The target is sirohydrochlorin chelatase from Sessilibacter corallicola, a type of enzyme that inserts a metal ion into a tetrapyrrole ring. The site combines a largely hydrophobic helical surface with neighboring loops that offer aromatic rings, backbone groups and positive charge.

Target sequence: MSNPIHENAKCLLIMAHGSRAQQANDEFAAIVEKMKPLLASYQHVEAIFLELCEPSMKRAVEKNYQLGFRKFDIYPMFFNKGKHVGVDIPNQIDACLAEFKNTDIKQLDYFGSFDSFADSMVKHIEQQ

Starting minibinder: GPTAEELILALLKAQSRAFKAELEKSGQVSQEEIEELMEALEEIRKAGNVGAALELMAAMELVYEEDPREVFERVKQIIKQHQ

The 83-residue binder meets the site mainly through helices 1 and 3. All structures and outcomes here are computed predictions, unverified by experiment. Each mutant is compared with the parent sequence, meaning the best design up to that point, and replacements always refer to the binder.

The first mutant is L11K, in helix 1, where leucine packs against the target's F28, I31 and M77. As long as L11K is included, the binder is predicted to fall far short of the parent sequence. No reliable bound arrangement emerges, probably because burying a charge among these nonpolar side chains is too costly.

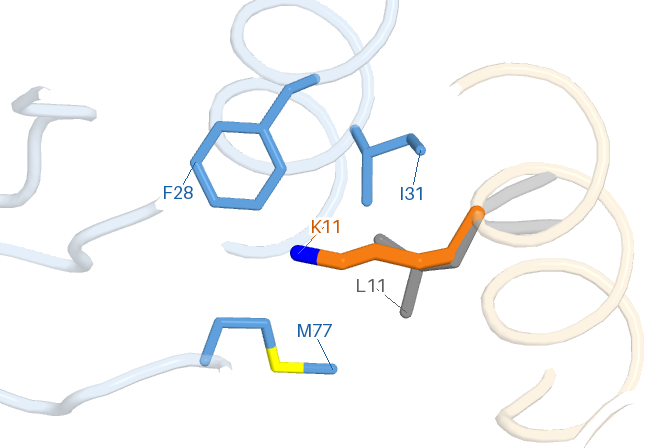
L11K is overlaid on the parent's pose beside target F28, I31 and M77, with the old side chain gray, the new one orange and target residues blue. Each close-up shows one of several predicted models, with close polar atoms joined by dashes; some don't hold up in repeat predictions, and the text doesn't count them.

K13R and E65N come together. K13 only grazes target E27, while E65, in helix 3, hydrogen-bonds to the backbone of target K83. Predicted binding with this pair worsens. R13 still only grazes E27, and N65 gives up the backbone bond for a faint contact with target H84. Binder A14 gains a backbone hydrogen bond to target E27, but binder R17 loses its bond to target Q23. Asparagine may be too short to reach K83, though neither replacement can be blamed alone.

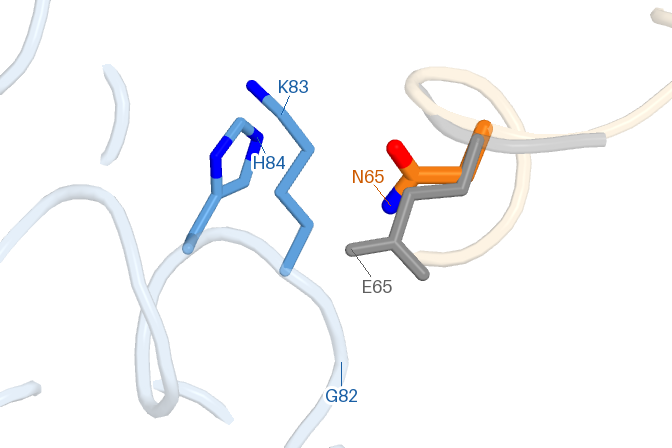
E65N is shown with target G82, K83 and H84.

A10I enlarges a helix 1 alanine that rests against target I31. Carrying A10I, the modelled complex appears far less stable than with the parent sequence. Isoleucine still packs on I31, so the contacts do not explain the drop. One possibility is that the helices sit too close here for a bulkier side chain.

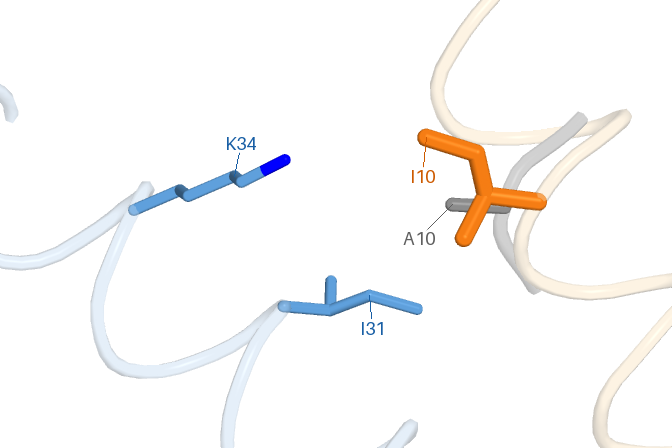
A10I is shown with target I31 and K34.

The next mutant pairs L12F with K25E, both in helix 1. L12 has no consistent contact with the target, whereas K25 lies against target R20, putting like charges together. It seems from the prediction that this variant binds more strongly, and it becomes the parent sequence. F12 stays clear of the target, and E25 packs on R20 without forming a salt bridge. Relief of repulsion is a plausible cause, although a contribution from F12 cannot be excluded.

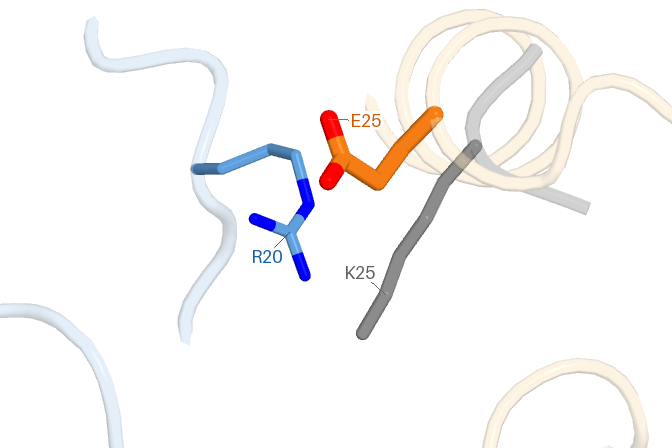
K25E is shown with target R20.

R17Q replaces a helix 1 arginine that packs on target Q23 and A24, hydrogen-bonds to Q23 and forms a salt bridge with E27. The R17Q variant is one to drop, with weaker predicted binding. Glutamine merely brushes target A21 and A24, and binder A14 loses its packing on target E27. A shorter, neutral side chain apparently cannot replace arginine's reach and charge.

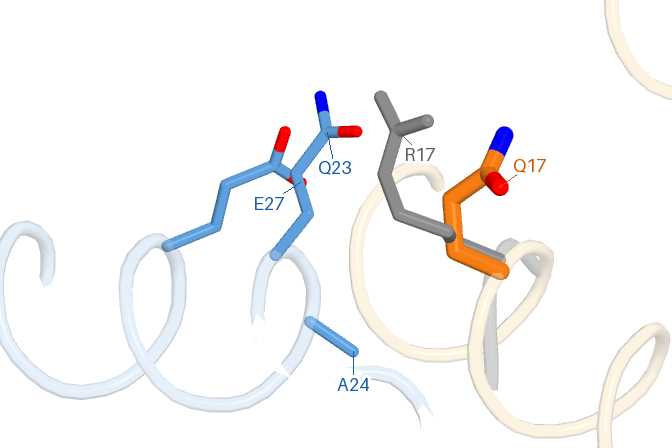
R17Q is shown with target Q23, A24 and E27.

A10L and A58V enlarge alanines on both contact helices. A10 touches target I31, while A58, in helix 3, packs on target F79 and makes a backbone hydrogen bond with N80. If both replacements are made, predicted binding is much poorer. V58 keeps its contacts, and L10 reaches target K34 as well as I31. Binder Q15 gains packing on target F79, while binder A21 loses it on target R20. Crowding at position 10 would fit the A10I result, but valine may also be responsible.

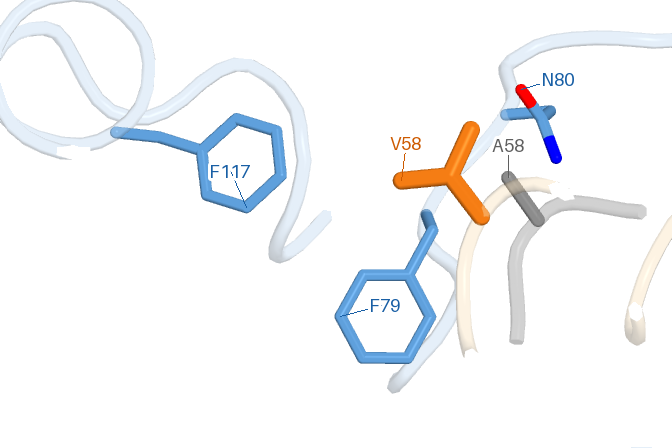
A58V is shown with target F79, N80 and F117.

E55Q removes a charge from a helix 3 position with no lasting target contact. With E55Q included, the binder is expected to track the parent sequence closely, and the replacement is not kept. Q55 also stays away from the target, and although binder L11 loses its packing on target F79, the charge here seems to matter little.

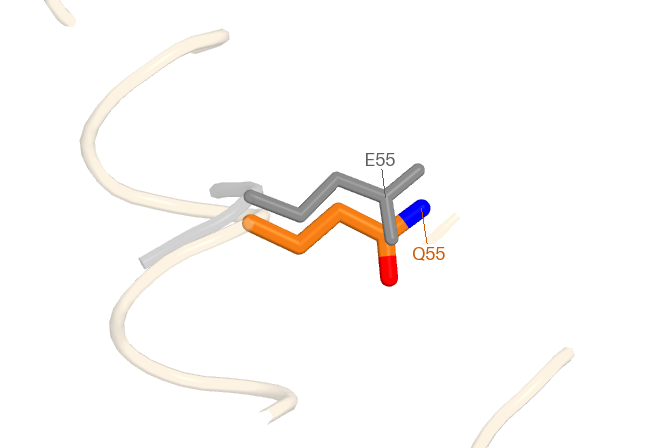
E55Q is shown with no target residue near enough to draw.

T3I is combined with R17Q. T3, in the binder's opening loop, has no regular target partner, while R17 engages target Q23, A24 and E27. Computed binding with this pair worsens. I3 only skims target L38, Q17 again barely reaches target A21 and A24, and binder A14 and A21 lose their packing on target E27 and R20, respectively. The outcome resembles R17Q alone, so the added isoleucine does not appear to compensate.

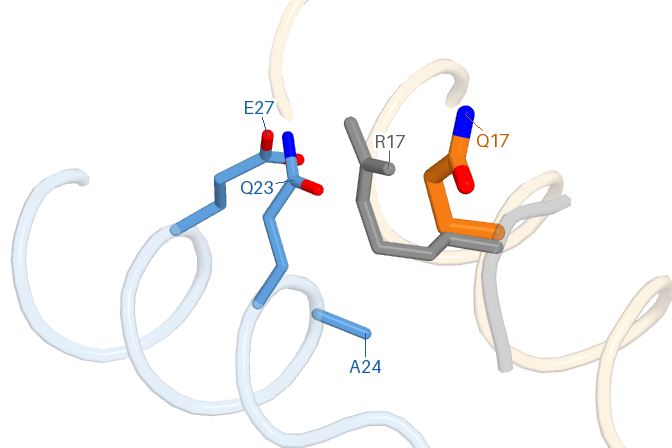
R17Q, from the mutant that also carries T3I, is shown with target Q23, A24 and E27.

Q15M changes a helix 1 glutamine that lightly touches target M77 and F79. Carrying Q15M, the modelled complex appears more stable, and this mutant takes over as the parent sequence, retaining L12F and K25E. Methionine packs on F79. Its flexible, nonpolar side chain probably suits the aromatic ring better than an amide that must give up water to approach it.

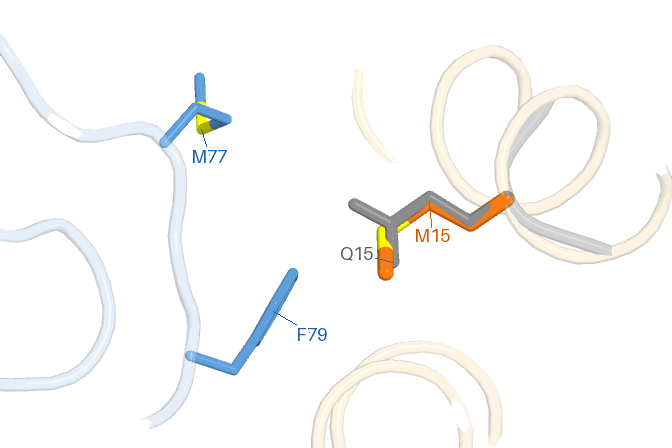
Q15M is shown with target M77 and F79.

E61A shortens a helix 3 glutamate that packs on target F78 and F79 and hydrogen-bonds to the backbone of F79 and N80, as well as to the N80 side chain. It seems that the E61A variant binds far less strongly in the model. It has no dependable docked position. Alanine can make none of those side-chain hydrogen bonds, which likely hold helix 3 against the target loop.

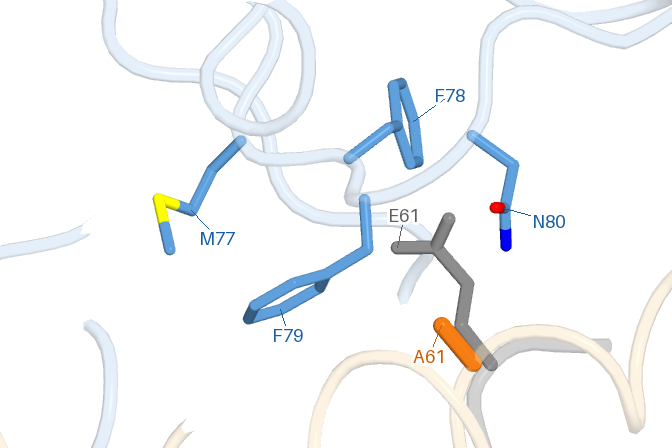
E61A is shown with target M77, F78, F79 and N80.

A21Y and E61Y introduce tyrosines where A21, in helix 1, touches target R20 and E61 bonds to the target's F79 and N80. This variant is set aside, as its predicted binding is far worse. Its placement on the target is uncertain. A tyrosine ring is unlikely to reproduce the carboxylate's bonding, and since losing E61 could account for the result, little can be concluded about A21Y.

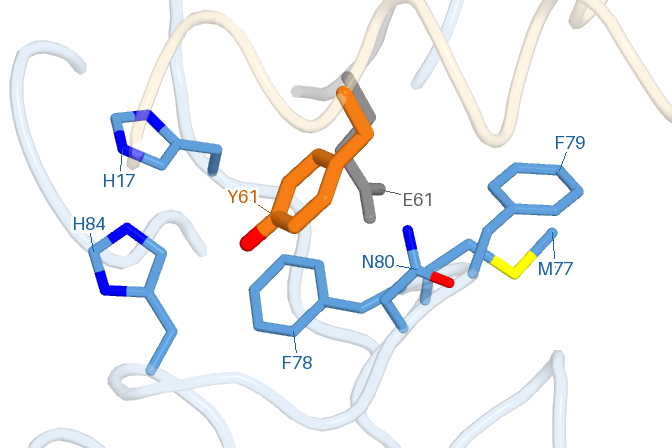
E61Y is shown with target H17, M77, F78, F79, N80 and H84.

E61I puts a branched hydrophobic side chain in place of the glutamate that packs on target F78 and F79 and bonds to F79 and N80. If E61I is made, predicted binding is likely to be much poorer. Again the binder finds no convincing pose. Despite the nearby phenylalanines, this pocket seems to need a partner for its polar backbone groups.

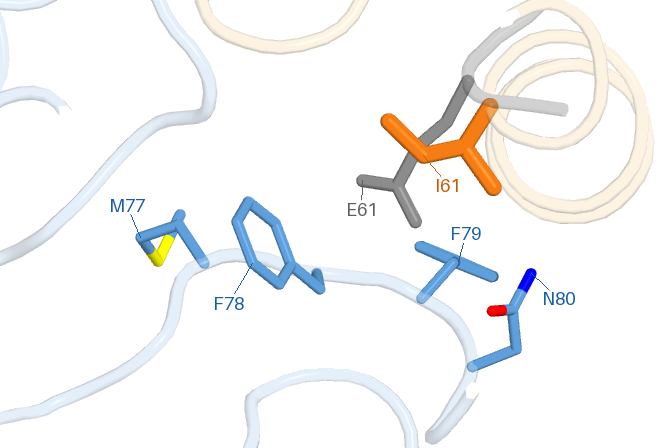
E61I is shown with target M77, F78, F79 and N80.

L7A and A14N both lie in helix 1, where L7 packs on target K34 and M35, and A14 on target E27. As long as both are included, the binder is predicted to underperform the parent sequence badly. A7 loses steady contact, and binder L11 no longer packs on target I31. N14 hydrogen-bonds to target E27 and the backbone of A24. These bonds apparently do not repay the lost hydrophobic packing, and asparagine may itself disturb the fit.

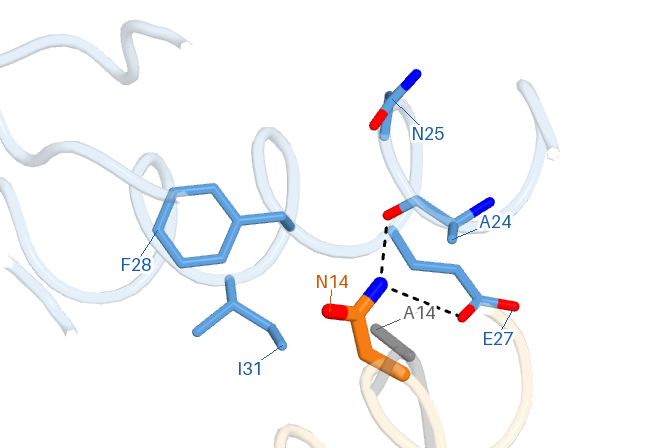
A14N is shown with target A24, N25, E27, F28 and I31.

M15K places a charge where methionine packs on target F79. Modelled binding with M15K worsens. Lysine loses that packing and only brushes target A16 and M77. It is long and flexible like methionine, so together with the earlier glutamine it suggests that nonpolar character is what counts here.

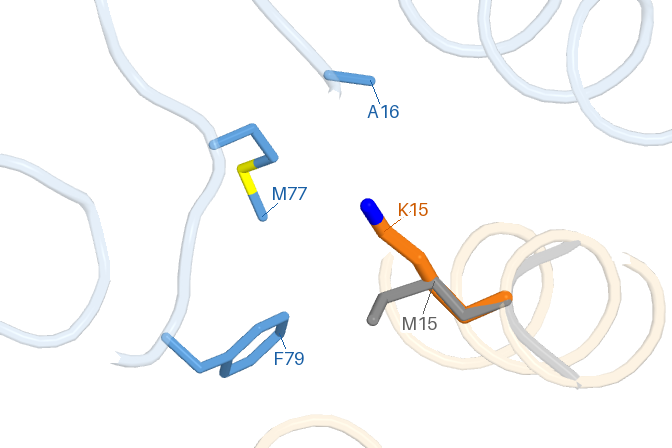
M15K is shown with target A16, M77 and F79.

E61Q comes with Q81E. E61 is bonded to the target's F79 and N80, while Q81, in helix 4, has no stable target contact. Carrying both, the predicted complex appears far less stable than with the parent sequence. Q61 still packs on target F78 and bonds to the F79 backbone, but loses its F79 packing and its bonds to N80. E81 remains out of contact. Q81E is not tested alone, but the other replacements at 61 point to the missing carboxylate, which accepts hydrogen bonds through both oxygens, whereas an amide has only one.

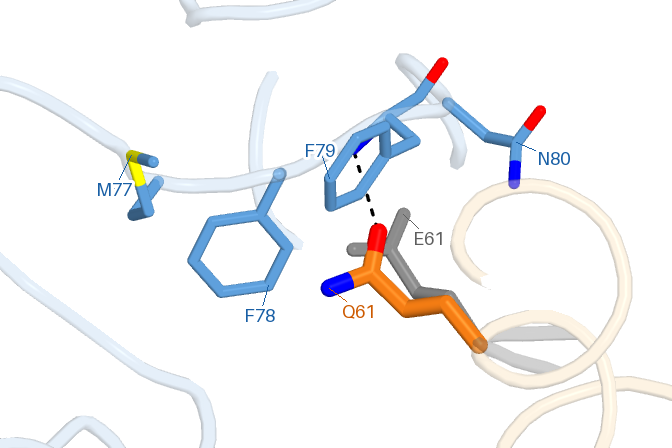
E61Q is shown with target M77, F78, F79 and N80.

E25K and E65N alter the glutamates that pack on target R20 and bond to the target K83 backbone, respectively. It seems that this variant binds far less strongly in the prediction. K25 again sets a positive charge beside R20, and N65 barely reaches target H84. The drop is larger than for the earlier mutant containing E65N, consistent with repulsion adding to a lost hydrogen bond, though the shares are unknown.

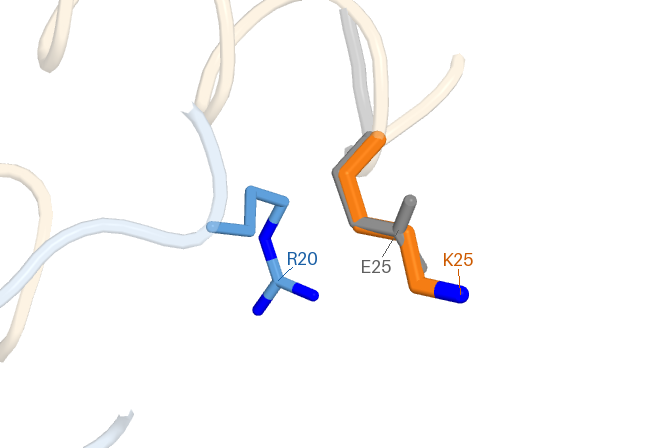
E25K is shown with target R20.

E25Q neutralizes the glutamate lying against target R20. The E25Q variant brings no predicted gain or loss, and the parent sequence stays. Glutamine packs on R20 too, which suggests that avoiding a positive charge here matters more than supplying a negative one.

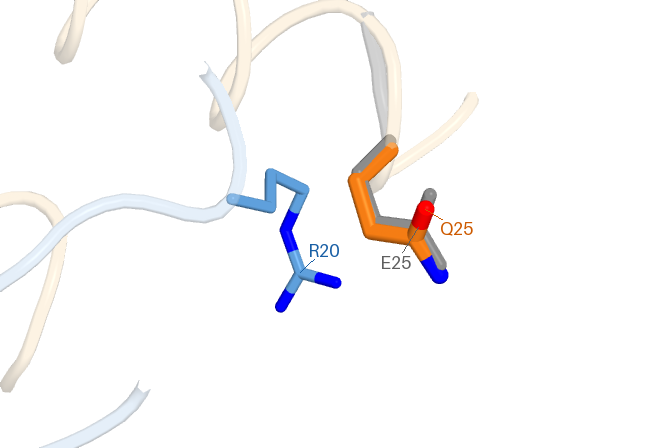
E25Q is shown with target R20.

The best design overall carries L12F, Q15M and K25E. It has a confidently modelled interface and is predicted to bind far better than the starting design.

Final sequence: GPTAEELILALFKAMSRAFKAELEESGQVSQEEIEELMEALEEIRKAGNVGAALELMAAMELVYEEDPREVFERVKQIIKQHQ

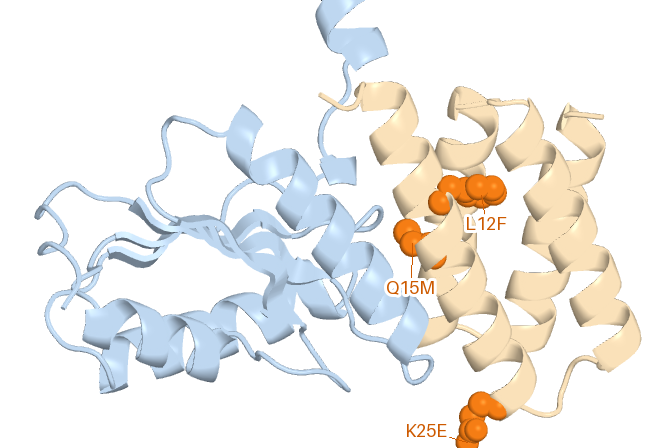
The final complex is shown with the target pale blue, the binder pale orange and the side chains that differ from the start as orange spheres.

For this target, the predictions favor a glutamate at binder position 61, bonded to the target's F79 and N80, and a leucine at 11, packed among target F28, I31, M77 and F79. They also favor methionine at 15 against target F79, arginine at 17 reaching target Q23 and E27, alanine at 10 against target I31, and glutamate or glutamine at 25 beside target R20. Binder L7, A14, A58 and E65 look worth keeping, though each is changed only alongside another replacement. Binder E22, L54, M57, L62 and Y64 also contact the target but remain untested. The changes to avoid are lysine at 11, 15 or 25, added bulk at 10, loss of the arginine at 17 and, above all, loss of the carboxylate at 61.